# Designing a minibinder against a Flavobacterium WG repeat protein

The target is a WG repeat-containing protein from Flavobacterium, or possibly one domain of it. The site spans several strands and their loops, with P51, F52, K53 and E54 forming one stretch of the surface, I130, E132, Q142 and W151 another, and P148 sitting in a loop.

## The starting point

Target sequence: MDFNFQPSVPRDFNKQPALISGEESLQFSNYEYLVIKDEVFEIRFRYLGGPFKEVIVTENLLAVGYQDNFYLYDRIDENALLVLPLKGYFGSLHFHEERFYVCDMESLYCIEKSGKVLWQSNSFAVDGVIIESFTPERIMVQAELDPPGGWKDFILNKKTGEILKI

The starting binder, a helical protein of 72 residues: SEEKLEKFYDKLEEIMKEFGVELKERPGISQVMKRKSSLKNWLESNGVDLTDEKIKELFNKLKKALEEYESQ

The two are predicted to dock like this:
Amino acid sequence: MDFNFQPSVPRDFNKQPALISGEESLQFSNYEYLVIKDEVFEIRFRYLGGPFKEVIVTENLLAVGYQDNFYLYDRIDENALLVLPLKGYFGSLHFHEERFYVCDMESLYCIEKSGKVLWQSNSFAVDGVIIESFTPERIMVQAELDPPGGWKDFILNKKTGEILKI
Amino acid sequence: SEEKLEKFYDKLEEIMKEFGVELKERPGISQVMKRKSSLKNWLESNGVDLTDEKIKELFNKLKKALEEYESQ
């Protein structure tokens, strides 16, 4: 997926960028624009989070991990389905079996395409969660417990987010 | 130890510099040594444009450096 974050609206873009960070974010002084093909989206944010950013576009949905938030936006209905504050920083974004999985500094979220947060795991990482793989019933993850390093294997219940094995 | 950690970051900086990348301490920096997609994401966020071949090469060097550090 080709996308670009930039400080200003493209000169040849004659529409108002779609605000994906929610109306409450209009009060924030930091902003950037996300450009995907001929569409432009505005993200306003309070704090600089981490170095990672990811974008997934599937059907009508735009899913964005940026700084310390996750955003889910419906491009057809022009509606912010979810503006989710994350712990520490946005780490990674996955789309698996029609659900989004979001990792932050300490934990993992499972989010429906509707924007409903199905579950958030307990905090179990110090500085990062990485999804290694999915099985029919489980999520195989690694969590950094002693930065830099100290990565340990964890297994989560895919339906509930419960940590099954340390 | 404090000295081991400083040497580790010096090695990371040296490796990154080989690929034209300035290392700055950041939350989650060790993720780029565990997952190549995290490294690619991180490089893009820092305005670094490397070929997929170079990203793989950098990742392998970073991964090895972390493994050596953790083995001490």

Every structure and binding outcome here is computed, and none is measured. Each round makes changes to the template, the best design so far, and is compared with it. Changed residues always belong to the binder, and the residues they touch belong to the target.

## Helices 2 and 3 across the strands

Round 1 makes K34→H in helix 2, where the lysine rests on W151, and N41→R in helix 3, where the asparagine touches F52 and hydrogen-bonds to the K53 backbone. The predicted binding outlook is strongly positive, and this becomes the template.

H34 keeps W151 and adds a hydrogen bond to Q142. R41 reaches past F52 to form a salt bridge with E54 and a hydrogen bond to the G91 backbone. The binder's unchanged R35 also engages E132 and Q142. Better polar pairing probably explains the gain, though the two changes share the credit.

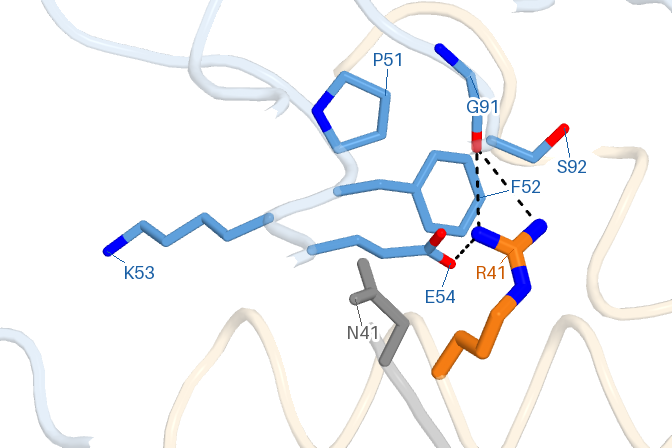
N41→R near target F52, E54 and G91, with the old side chain gray, the new one orange and target residues blue. Throughout, dashed lines are the polar contacts of just the one model drawn; a bond that most other predictions lack is treated as absent in the text.

Round 2 tries Q31→M, H34→M and R41→E. Q31, in helix 2, lies against F52, I130 and W151 and hydrogen-bonds to Y89, while H34 and R41 hold their new polar contacts. The computed effect on binding is severely detrimental. No reliable bound structure emerges, but placing a negative charge beside E54 is a plausible cause.

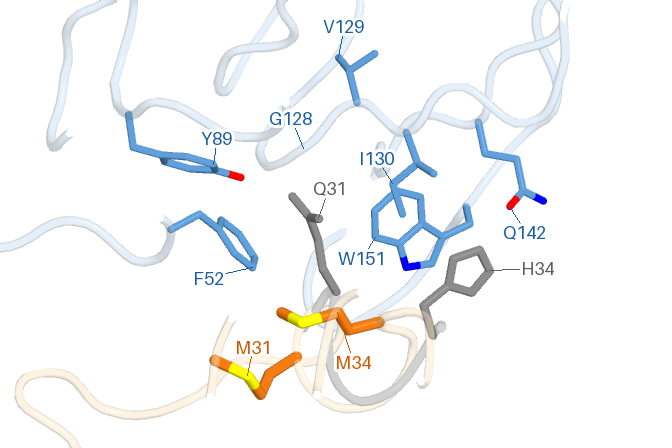
Q31→M and H34→M, overlaid on the earlier pose, near target F52, I130, Q142 and W151.

Round 3 combines L5→H, at a helix 1 contact with P148, with Q31→F and R41→Q at the positions just described. Predicted affinity is badly compromised. The binder cannot be placed with confidence. Glutamine lacks the charge to pair with E54, and phenylalanine may crowd its neighbors, but neither idea is tested alone.

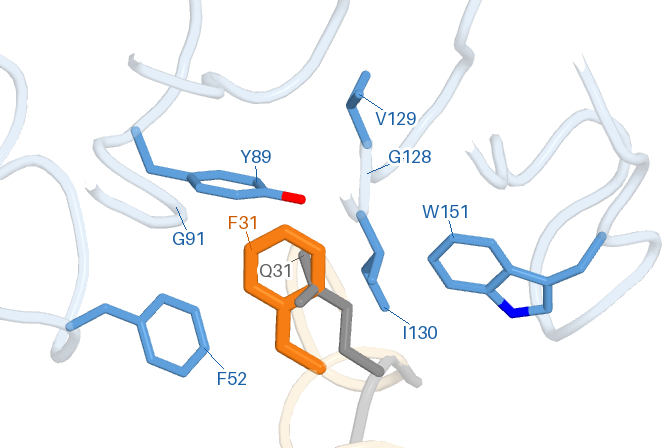
Q31→F among target F52, Y89, I130 and W151.

## The E132 edge and the P148 loop

Round 4 makes R35→Q, at the loop residue bonded to E132 and Q142, and Y69→A, where helix 4 leans on P148. Modelled binding seems far weaker than the template's. There is no trustworthy pose to inspect, though giving up both a salt bridge and an aromatic contact could well be costly.

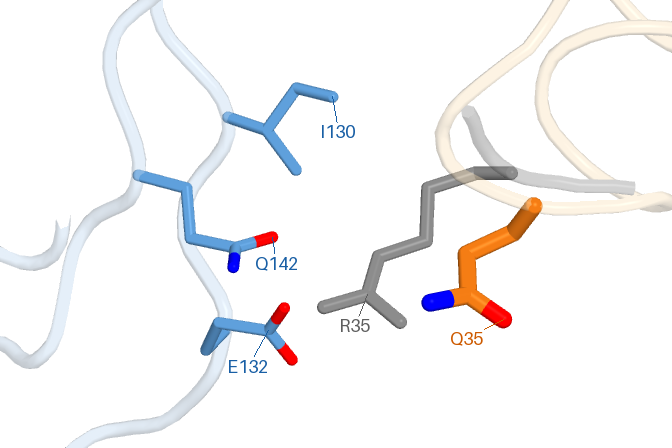
R35→Q, overlaid on the earlier pose, near target I130, E132 and Q142.

Round 5 changes helix 1 with F8→Q and Y9→S. F8 sits against P148, and Y9 only grazes it. The predicted outlook is strongly negative, again with no dependable placement. The aromatic rings may provide a nonpolar seat for the proline, support the binder's own fold, or both.

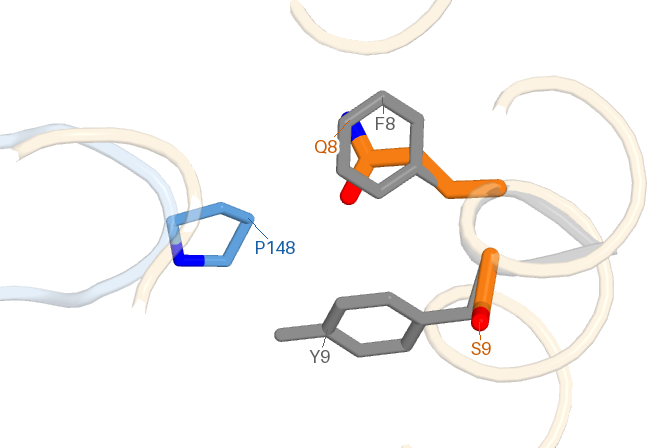
F8→Q and Y9→S, overlaid on the earlier pose, beside target P148.

## Around P51 and F52

Round 6 pairs P27→G, in the loop touching Y89, with W42→F, where helix 3 covers P51 and F52. The predicted effect is favorable, and the variant becomes the template.

F42 keeps both contacts with a smaller ring. G27 only brushes the target, while the binder's E25 settles against G50 and P51. A more flexible loop may fit better here, even though the hydrogen bonds to D127 and Y89 disappear.

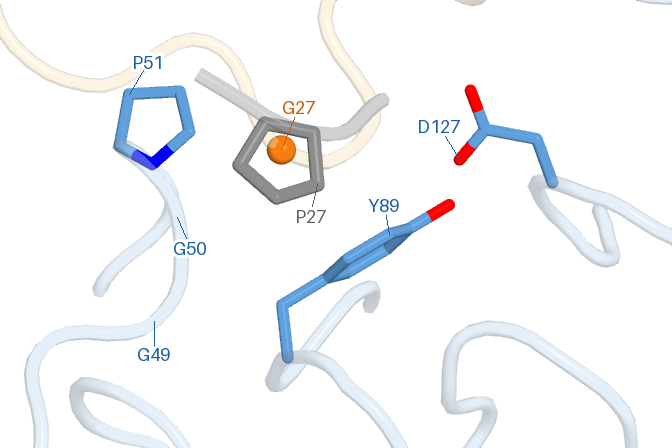
P27→G near target G49, G50, P51 and Y89.

Round 7 makes S38→G, in helix 3 and lightly touching F52 and I130, and L66→M, in helix 4 against P148. Computed affinity is compromised. M66 keeps its contact, but the binder's R35 loses packing with I130 and E132. Glycine may also loosen the helix.

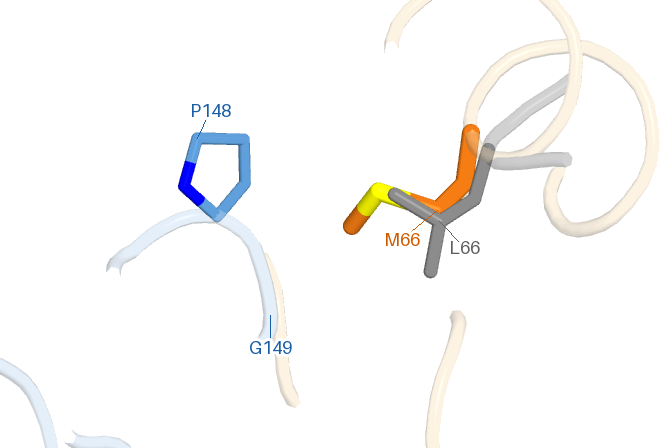
L66→M beside target P148 and G149.

Round 8 restores two original residues with H34→K and F42→W. The histidine touches Q142 and W151, and the phenylalanine touches P51 and F52. Predicted binding seems weaker than the template's. Both replacements keep the same partners, so their own contacts do not explain the drop, although E25 leaves G50 and P51.

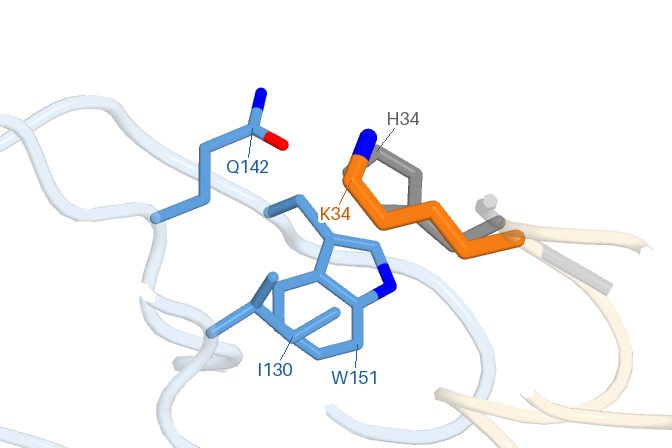
H34→K near target I130, Q142 and W151.

Round 9 tries S45→P and E70→M. S45, in helix 3, touches F52 and K53 and hydrogen-bonds to the K53 backbone, while E70, in helix 4, skims P148. The modelled outlook is negative. M70 reaches G149, but P45 retains only packing with K53. Proline has no hydroxyl to offer and may distort the helix.

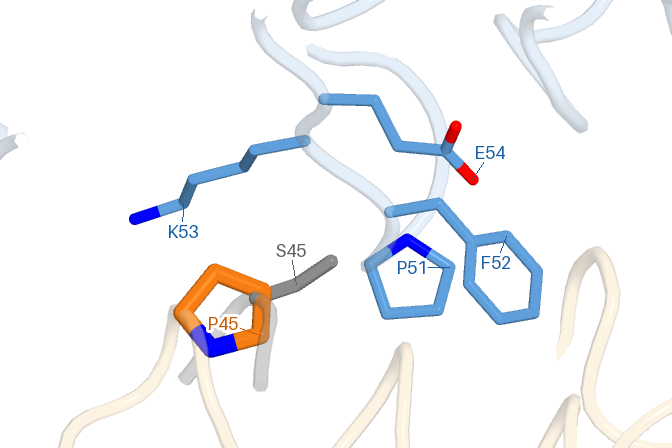
S45→P beside target P51, F52, K53 and E54.

Round 10 makes G27→Y, F42→I and S45→W, replacing the lightly touching loop glycine, the ring over P51 and F52, and the serine bonded to K53. The computed effect is severely detrimental. Y27 meets Y89, I42 keeps both partners, and W45 spreads across F52, K53 and E54 without the hydrogen bond. The added bulk may fit poorly despite all that touching.

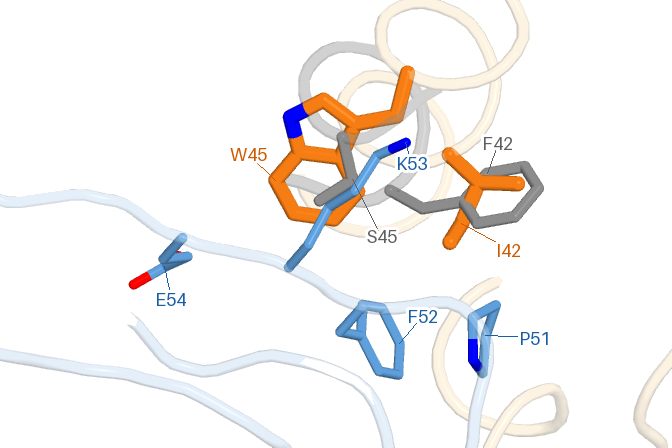
S45→W and F42→I near target P51, F52, K53 and E54.

Round 11 combines E25→G with F42→W. The loop glutamate touches G50 and P51 and hydrogen-bonds to Q67, while F42 still covers P51 and F52. Predicted affinity is essentially unaltered, so the template stays.

G25 makes no lasting contact, and W42 keeps both partners. Unless the changes offset each other, E25 is dispensable and either ring serves at 42. That points tentatively to H34→K as the cost in round 8.

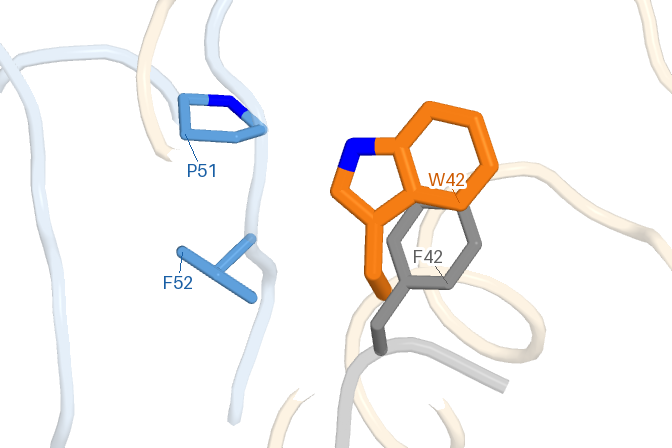
F42→W against target P51 and F52.

## The I130 and W151 patch and its flanks

Round 12 makes E25→S, Q31→M and E70→K. The old residues lie by G50, P51 and Q67, against F52, I130 and W151, and at the fringe of P148, respectively. Modelled binding seems stronger, and this is the next template.

S25 hydrogen-bonds to the G49 backbone and K70 to the G149 backbone. M31 keeps the glutamine's packing partners, whose hydrophobic surfaces should suit methionine. No single change can claim the gain, but Q31→M now looks an unlikely culprit for round 2.

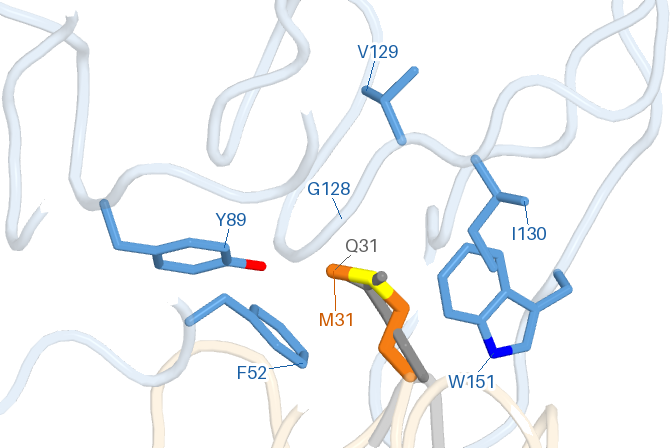
Q31→M among target F52, I130 and W151.

Round 13 tries K17→D, at a helix 1 position with no lasting target contact, and S38→I, where the serine grazes F52. The predicted outlook is neutral, and the template is kept. D17 stays clear of the target, while I38 packs against F52 and I130. The extra hydrophobic contact brings no evident benefit.

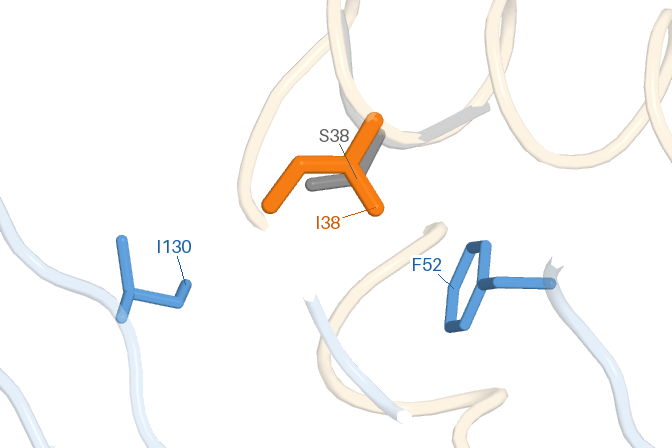
S38→I near target F52 and I130.

Round 14 makes F8→L at the P148 contact and M31→G at the patch formed by F52, I130 and W151. The computed effect is severely detrimental. L8 still reaches P148, but G31 loses F52 and scarcely meets the other two. Emptying that space, and putting glycine in a helix, is the likelier cause.

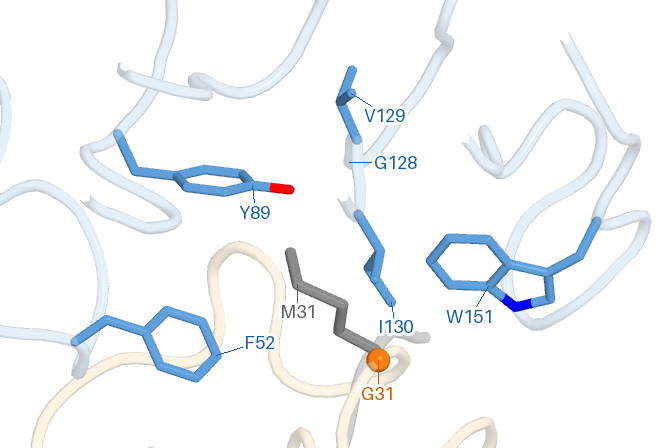
M31→G among target F52, I130 and W151.

Round 15 brings H34→L, F42→V and Y69→K, replacing the rings that meet Q142 and W151, P51 and F52, and P148. Predicted affinity is badly compromised. L34 keeps W151 but cannot hydrogen-bond to Q142, V42 offers its partners a smaller surface, and K69 loses steady contact. Any of these could contribute.

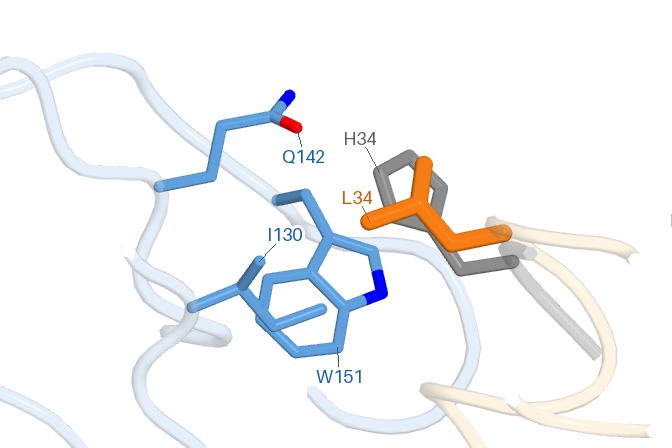
H34→L near target I130, Q142 and W151.

## Helix 3 and E54

Round 16 pairs R41→L with F42→W. The arginine touches F52 and bonds to E54 and G91, and the phenylalanine rests on P51 and F52. Modelled binding seems weaker than the template's.

L41 still packs against F52 and E54 but forms neither the salt bridge nor the hydrogen bond. W42 keeps its partners and was tolerated in round 11, so losing arginine's polar end is the more probable reason.

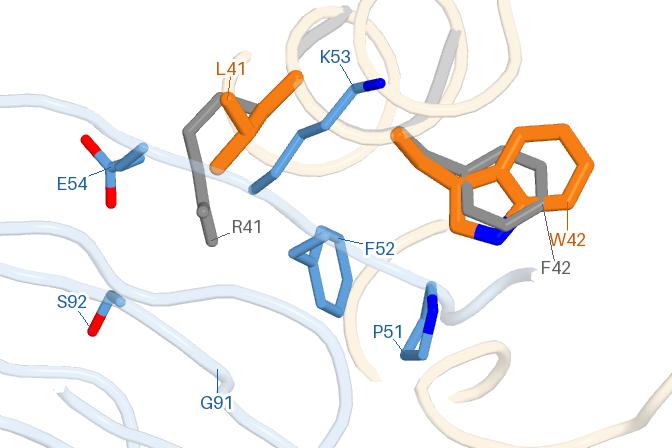
R41→L and F42→W near target P51, F52, E54 and G91.

## What this target wants

The best design comes from round 12 and carries E25→S, P27→G, Q31→M, K34→H, N41→R, W42→F and E70→K. It is predicted to bind far better than the start, with a confidently modelled interface.

Final sequence: SEEKLEKFYDKLEEIMKEFGVELKSRGGISMVMHRKSSLKRFLESNGVDLTDEKIKELFNKLKKALEEYKSQ

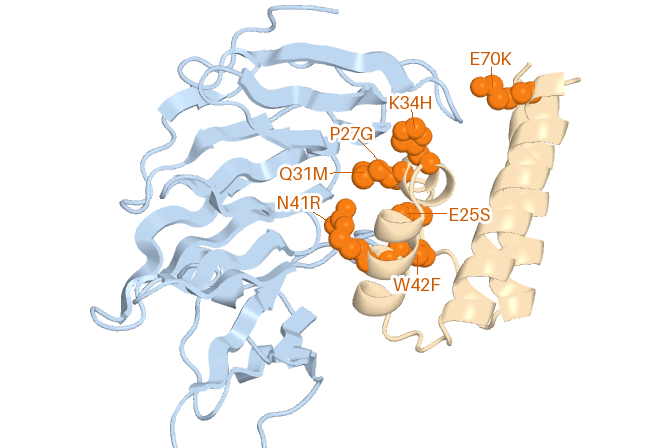
The final complex, with the target pale blue, the binder pale orange and side chains that differ from the start as orange spheres.

The predictions favor hydrophobic packing bordered by well-matched polar groups. On the binder, that means methionine at 31 against F52, I130 and W151, and an aromatic ring at 42 over P51 and F52. Around the target's P148, they favor keeping the binder's L5, F8, L66 and Y69.

For polar contacts, they favor arginine at 41 for E54, arginine at 35 for E132, and histidine at 34 to bond with Q142 while resting on W151. Serines at 25 and 45 and lysine at 70 supply hydrogen bonds to the target's backbone, and glycine at 27 keeps the loop small and flexible.

The predictions disfavor variants that remove either arginine, strip the aromatic rings near P148, put glycine at 31 or 38, or place proline or tryptophan at 45. Because every round combines changes, these preferences are inferences, best supported where several rounds agree, as they do for arginine at 41.